The target is a bacterial cell surface protein, or possibly one domain of it.

Target sequence: MEIPGRVTDIQSWAFFGNRLISLNIPDSVTNIGIQAFAGNQLTEVHLPKGIKDIKLGTFASNKLQFVIIPDGVTEIKSDAFINNQLTSVTIPDSVMNIEMNAFRDNRLTKVTLGPETTYSSYSFDSTVEIVGGKLIN

Starting minibinder sequence: MRYYLGDVEIEIEYKVLGNGLVKIKIKVVDEDGNEFRFEAEVPKKYDYKFMQKFLKKLYKELKKYAEVLGIDVDEVVEFIKKIIAEILEELSKQ

Here is the predicted structure of the unmutated complex.
Amino acid sequence: MEIPGRVTDIQSWAFFGNRLISLNIPDSVTNIGIQAFAGNQLTEVHLPKGIKDIKLGTFASNKLQFVIIPDGVTEIKSDAFINNQLTSVTIPDSVMNIEMNAFRDNRLTKVTLGPETTYSSYSFDSTVEIVGGKLIN
Amino acid sequence: MRYYLGDVEIEIEYKVLGNGLVKIKIKVVDEDGNEFRFEAEVPKKYDYKFMQKFLKKLYKELKKYAEVLGIDVDEVVEFIKKIIAEILEELSKQ
């Protein structure tokens, strides 16, 4: 599916449960609403460079194998990538906070975080080695 | 429990039902006193698929009321989910 290059805002739940396998999100997009692409079959996604956060459940329950978080993202919110197939994730130092369940139920073994990135004990599966970051209680 | 998100008051109450469910009651009150109420039963053990369905239902109902309340629906739903997840996490330690 291709999203038109003039789109700047993708509404909450817009493509929830649509069995998408592939998706082109143009860099003109600056807002992606909660759960917008949850419950699809996406194997990869190129995130637009203009987003400032990754909202609640936006890519929950897909088949993503890796993801690169754009520079400029400051928050990765609850459930953002829960229940995927991630074996790696690239998280830039601009990310200040990773909320509960954001990367839970994936296949990560080790994640490196910037020194100022806060996360909770439930942001990742309990088996994941976290290097860097600040665990918040 | 009572929370504030800007000028919006959010009240969340819960009761453990003993059959593996927790009854959640939500009240959202704007600065003018307009009220939105919602309740549901959710699994005590965090179930992400159930949570998605619950949040979608909450979103749809709250959105119908959003013009009256003068609220950011996404922000309110994100906040409510965070509190419920914390409640369920705390209950799992017992």
């Amino acid at each position: 599916m291709e999203i038109p290059g003039r789109v700047t805002d993708i509404q909450s739940w817009a493509f929830f449960g649509n069995r998408l396998i592939s998706l082109n999100i143009p860099d003109s997009v600056t807002n992606i609403g909660i759960q917008a692409f949850a419950g699809n079959q996406l194997t990869e996604v190129h995130l637009p460079k203009g987003i400032k956060d990754i909202k609640l459940g936006t890519f929950a329950s897909n088949k993503l194998q890796f993801v690169i978080i754009p520079d400029g993202v400051t928050e990765i919110k609850s459930d953002a990538f829960i229940n995927n197939q991630l074996t790696s994730v690239t998280i830039p130092d601009s990310v200040m906070n990773i909320e509960m369940n954001a990367f839970r139920d994936n296949r990560l073994t080790k994640v490196t975080l910037g020194p100022e990135t806060t996360y909770s004990s439930y942001s990742f599966d309990s088996t994941v080695e976290i290097v860097g970051g600040k665990l918040i209680n | 429990m009572r929370y504030y998100l800007g000028d919006v008051e959010i009240e969340i109450e819960y009761k453990v039902l003993g059959n593996g469910l927790v009854k959640i009651k939500i009240k959202v009150v704007d600065e003018d006193g307009n009220e939105f109420r919602f309740e549901a039963e959710v699994p005590k053990k965090y179930d992400y698929k159930f949570m998605q369905k619950f949040l979608k239902k909450l979103y749809k109902e709250l959105k119908k009321y959003a013009e009256v309340l003068g609220i950011d629906v996404d922000e309110v739903v994100e906040f409510i989910k965070k509190i419920i997840a914390e409640i369920l996490e705390e209950l799992s330690k017992q």

All structures and effects described here come from computation rather than measurement, so they are plausible predictions that remain untested.

The first design makes the substitution Tyr48→Gln in binder helix 1 and ranks about level with the starting sequence, which remains the baseline. Tyrosine lies against target Ala60, Ile82 and Asn83; glutamine keeps Ile82 and hydrogen-bonds to target Ser61. Binder Lys56 also loses target Phe16. The new hydrogen bond may offset the lost packing.

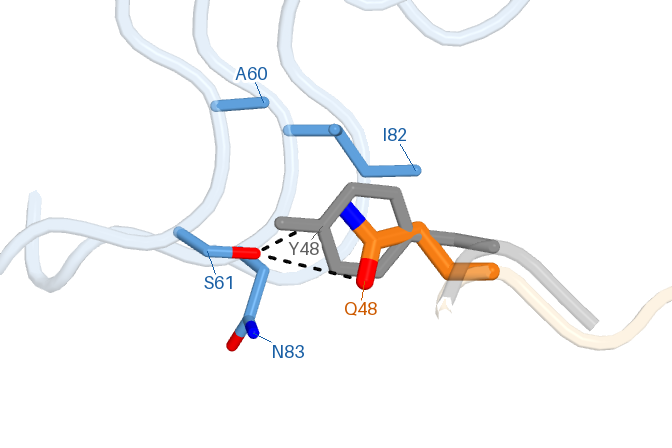
Tyr48→Gln, with the old side chain in gray, the new one in orange, and target Ala60, Ser61, Ile82 and Asn83 in blue. These views use one predicted model apiece and draw its polar contacts as dashes; only those that persist from model to model count as bonds in the text.

Tyr46→Asn in a binder loop, paired with Asp74→Met in helix 2, is strongly disfavored by the calculation. In the baseline, Tyr46 hydrogen-bonds to target Asp79, while Asp74 hydrogen-bonds to target Ser12 and touches Ile34. The variant cannot be placed reliably on the target, so its contacts are unknown and neither substitution can be singled out.

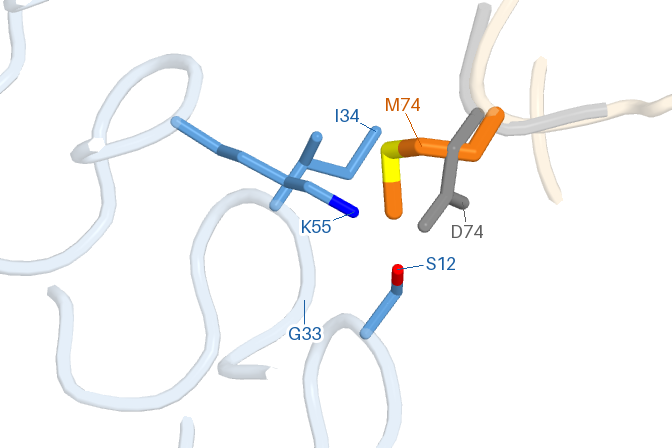
Asp74→Met near target Ser12, Ile34 and Lys55, with the variant overlaid on the baseline pose.

Combining Gln52→Leu and Tyr59→Gln in helix 1 with Glu78→Ile and Lys81→Phe in helix 2 leaves predicted binding about unchanged. Leu52 trades a hydrogen bond to target Gln35 for packing across Phe16, Gln35, Ala38 and Ala60. Gln59 loses target Ser12, and the salt bridges from binder positions 78 and 81 to target Lys77 and Asp79 disappear. Gains and losses may cancel, and the baseline stays.

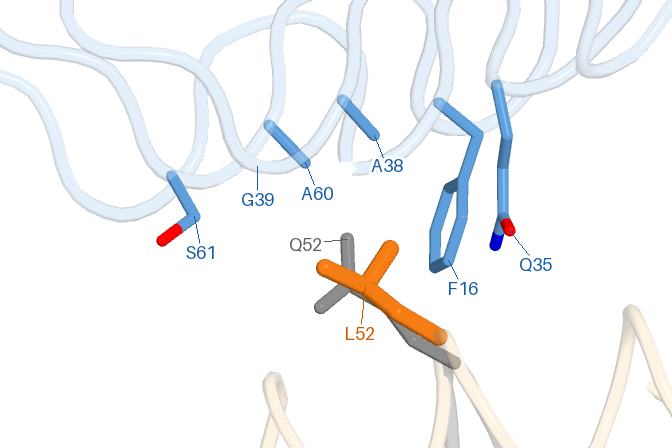
Gln52→Leu among target Phe16, Gln35, Ala38 and Ala60.

Ala85→Asp, in helix 2, is predicted to boost binding greatly and enters the baseline. Alanine only grazes target Met100, whereas aspartate rests against it. Binder Tyr46, Leu55 and Tyr59 also gain contacts with target Asn101, Leu56 and Ile34, respectively. The new carboxylate is close to target Asp79, which should repel it, so the benefit may come from closer seating of the binder as a whole.

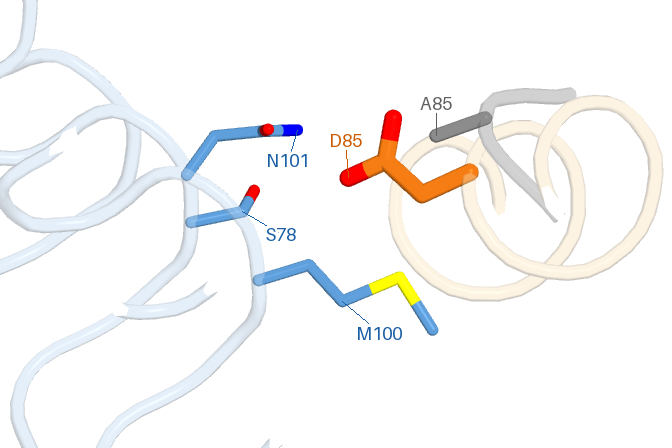
Ala85→Asp beside target Ser78, Met100 and Asn101.

With Gln52→Val and Lys56→Leu in helix 1, the design ranks better, and both substitutions are carried forward. Position 52 gives up its hydrogen bond to target Gln35 but stays against Trp13 and Phe16, and position 56 still meets target Trp13. Nonpolar side chains plausibly suit this aromatic patch, though their separate contributions are unresolved.

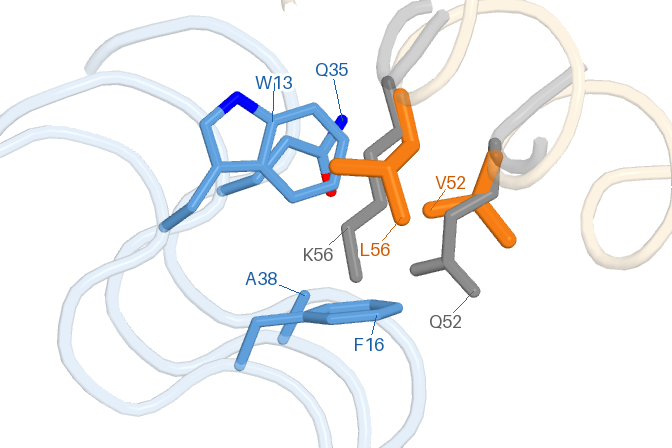
Gln52→Val and Lys56→Leu with target Trp13, Phe16 and Gln35.

The calculation is indifferent to Glu89→Val in helix 2, and the baseline keeps glutamate. Either side chain contacts target Met100 and Tyr122, which suggests that the charge matters little here.

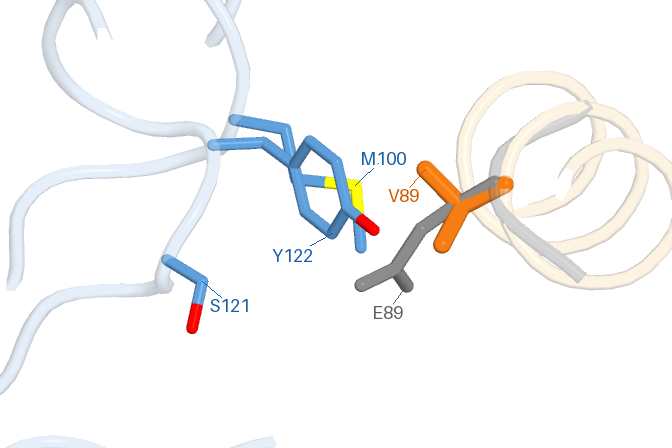
Glu89→Val next to target Met100, Ser121 and Tyr122.

Leu55→Val in helix 1, together with Glu78→Tyr, is predicted to diminish binding and is set aside. The shorter Val55 keeps target Trp13 but no longer reaches target Leu56. Tyr78 lies against target Lys77 and hydrogen-bonds to Glu99, giving up glutamate's salt bridge to Lys77, its hydrogen bond to the backbone of target Leu56, and its packing on target Ile34, Lys55 and Leu56. Either substitution could account for the decline.

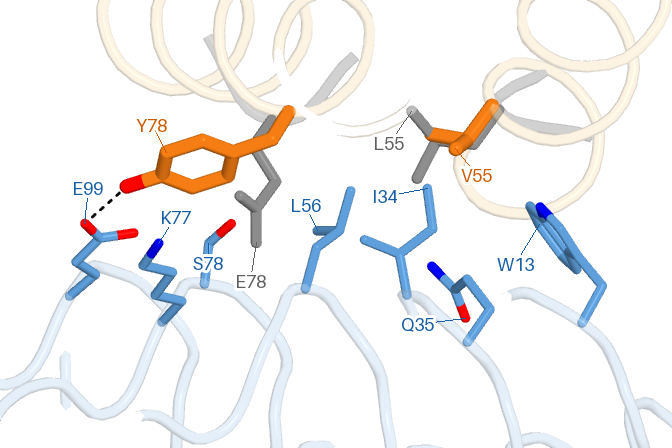
Leu55→Val and Glu78→Tyr with target Trp13, Ile34, Leu56, Lys77 and Glu99.

A binder carrying Tyr46→Leu, Leu56→Gln, Glu78→Met and Glu86→Asp ranks far worse than the baseline. Leu46 touches only target Arg104 and cannot form tyrosine's hydrogen bond to Asp79. Met78 preserves glutamate's packing without its polar bonds. Gln56 puts an amide against target Trp13 and Phe16, and the shorter Asp86, in helix 2, scarcely reaches target Met100. The lost polar bonds may contribute, but the design isolates no cause.

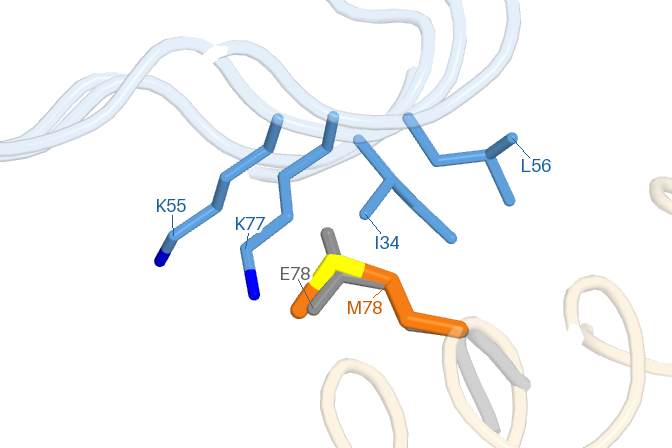
Glu78→Met alongside target Ile34, Lys55, Leu56 and Lys77.

Tyr48→Leu, Asp74→Met, Val77→Ile and Glu89→Ile are, as a set, heavily disfavored by the calculation. Baseline Tyr48 now hydrogen-bonds to target Gln35 and covers Ala60, Asp79 and Ile82, whereas leucine meets only target Ser61. Met74 loses the hydrogen bond to target Ser12, and Ile77, in helix 2, loses valine's contact with target Ile34. Ile89 keeps the same partners. Binder Val52 and Leu55 also leave target Trp13, suggesting a disturbance that spreads along the interface.

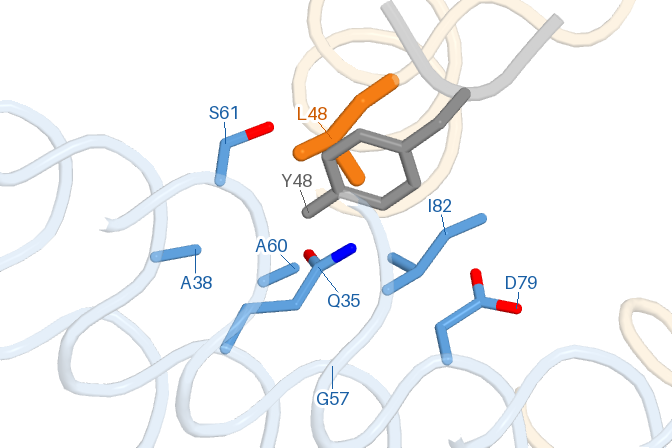
Tyr48→Leu amid target Gln35, Ala60, Ser61, Asp79 and Ile82.

On its own, Val52→Asn ranks worse, so valine stays. Asparagine still touches target Phe16 and replaces packing on Trp13 with a hydrogen bond to it. Since the two side chains are similar in size, the likely problem is polarity: the new bond may not repay the cost of stripping water from an amide between aromatic rings.

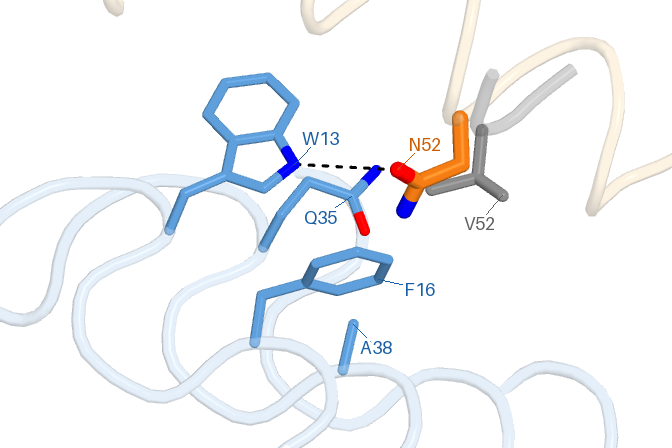
Val52→Asn near target Trp13, Phe16 and Gln35.

Pairing Tyr48→Ala with Glu89→Val is predicted to diminish binding, leaving the baseline as it is. Ala48 retains only target Ile82, and binder positions 85 and 89 both lose target Met100. Because Glu89→Val alone is neutral, removal of the tyrosine ring is the likelier cause, by itself or in combination with the valine.

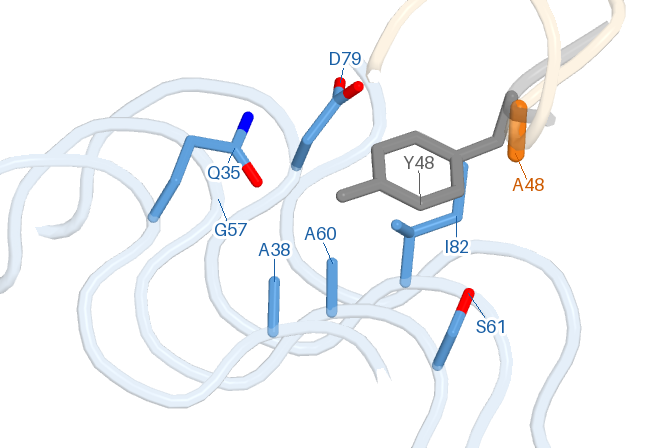
Tyr48→Ala with target Gln35, Ala60, Asp79 and Ile82.

The binder substitutions Tyr48→Ala, Leu56→Tyr, Tyr59→Lys and Glu89→Val are together favored by the calculation, and all four join the baseline. Tyr56 spans target Trp13 and Phe16, where leucine reaches only Trp13. Lys59 keeps target Trp13 but releases Ser12 and Ile34. Ala48 sits against target Ile82 and Asn83, and Val89 against Met100 and Tyr122. Binder Val77 switches from target Ile34 to Trp13, and binder Leu55 from Trp13 to Gln35. This design differs from the preceding one only at positions 56 and 59, so that pair makes the difference, perhaps by reorganizing the packing around the target's tryptophan.

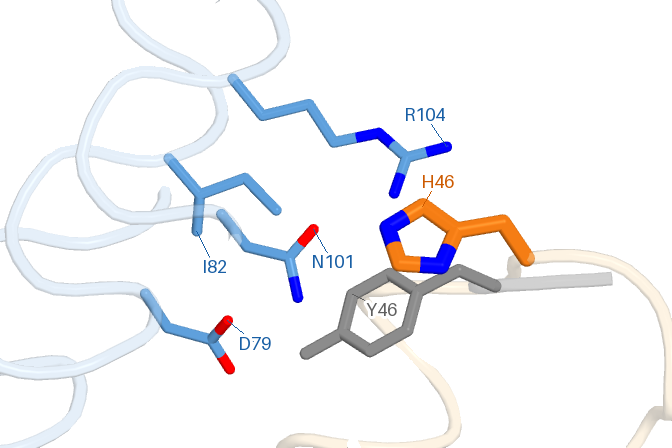

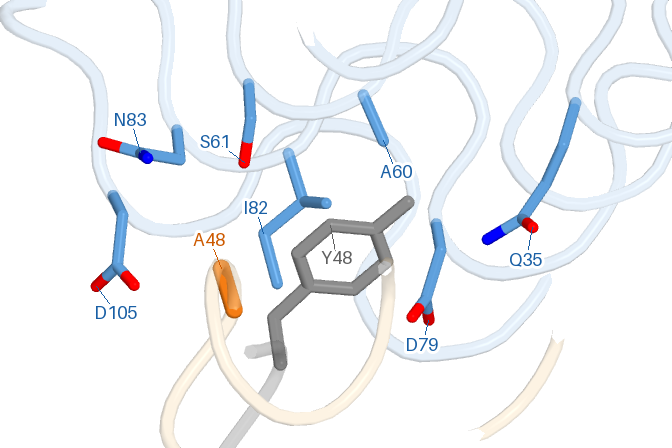

Tyr48→Ala surrounded by target Ala60, Ser61, Ile82 and Asn83.

Tyr56→Ile ranks far worse than this new baseline. Isoleucine holds target Phe16 but loses Trp13, while binder Val77 also loses Trp13 and binder Ala48 loses target Asn83. In this background, the long, flat tyrosine appears to bridge the aromatic patch in a way that a short, branched side chain cannot.

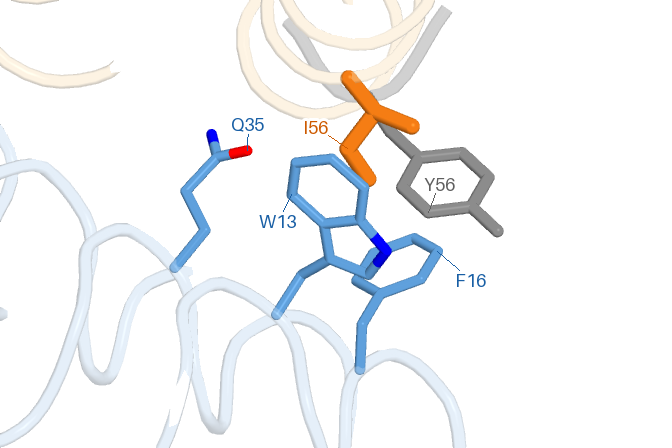
Tyr56→Ile beside target Trp13, Phe16 and Gln35.

Lys59→Ile and Tyr65→His, both in helix 1, are predicted to diminish binding sharply. Position 59 touches target Trp13 before and after, and position 65 has no lasting contact in either form. Elsewhere, binder Tyr46 loses target Asn101 and binder Val77 loses Trp13, while binder Lys63 gains Trp13 and the Val52 backbone hydrogen-bonds to target Gln35. These mixed shifts do not explain so large a drop.

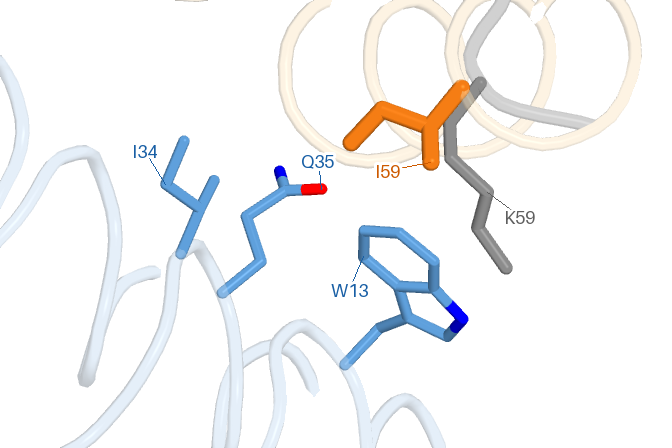
Lys59→Ile near target Trp13, Ile34 and Gln35.

With Lys49→Leu in helix 1, the ranking hardly moves, and lysine is retained. Lysine only brushes target Ser61 and Asn83, and leucine only Ser61, so the position seems too peripheral to matter much.

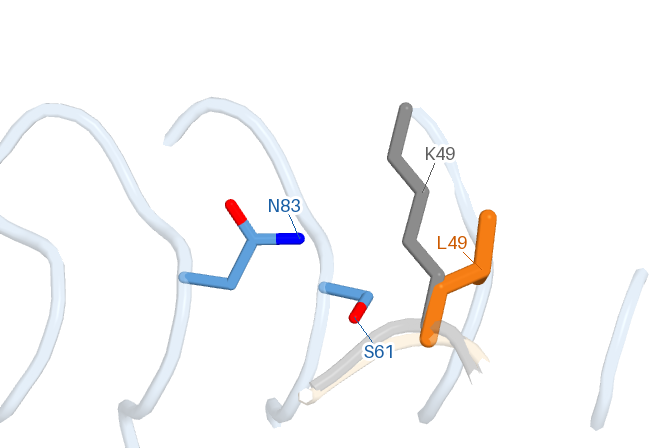
Lys49→Leu next to target Ser61 and Asn83.

Lys81→Phe, made alone, is strongly disfavored by the calculation. The ring lies against target Leu56 and Asp79 but cannot replace lysine's salt bridge to Asp79. Binder Tyr46, Glu78 and Asp85 lose packing contacts, and gains such as a salt bridge from binder Lys82 to target Glu99 evidently do not compensate. The same substitution is tolerated in the earlier combination that still has Ala85, so lysine's positive charge may matter more once binder Asp85 sits near target Asp79.

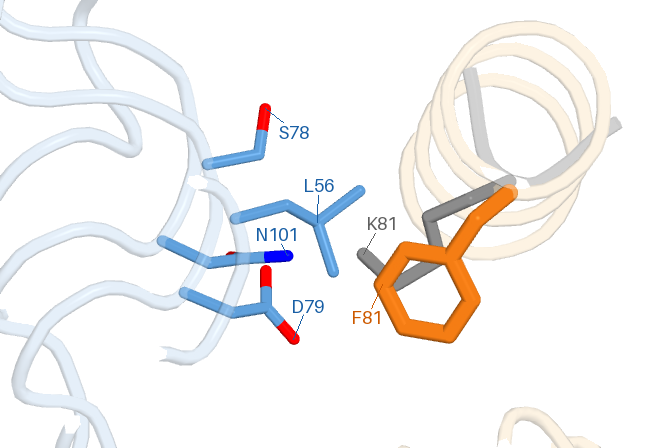
Lys81→Phe among target Leu56, Ser78, Asp79 and Asn101.

The best design overall carries Tyr48→Ala, Gln52→Val, Lys56→Tyr, Tyr59→Lys, Ala85→Asp and Glu89→Val. It ranks far better than the start, and its interface is predicted with confidence.

Final sequence: MRYYLGDVEIEIEYKVLGNGLVKIKIKVVDEDGNEFRFEAEVPKKYDAKFMVKFLYKLKKELKKYAEVLGIDVDEVVEFIKKIIDEILVELSKQ

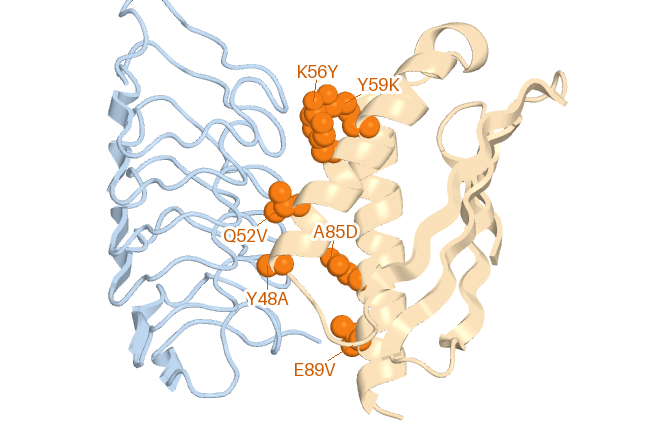
The final complex, with the target in pale blue, the binder in pale orange and the side chains that differ from the start as orange spheres.

The predictions favor a binder that covers target Trp13 and Phe16 with nonpolar and aromatic side chains from helix 1, notably valine at 52 and tyrosine at 56, accompanied by Leu55, Lys59 and, from helix 2, Val77. Around target Asp79, they favor a hydrogen bond from binder Tyr46 and a salt bridge from binder Lys81, with Asp85 resting on target Met100. Binder Asp74, bonded to target Ser12, and Glu78, against target Ile34 and Leu56, appear worth keeping, although they, like Tyr46 and Leu55, are changed only in combinations.

Binder positions 49 and 89 tolerate either the charged or the nonpolar residues compared singly, while alanine at 48 is favored only alongside Tyr56 and Lys59. The clearest things to avoid, according to the calculation, are a small polar amide at 52, a short branched replacement for Tyr56, and loss of the positive charge at 81 when Asp85 is present.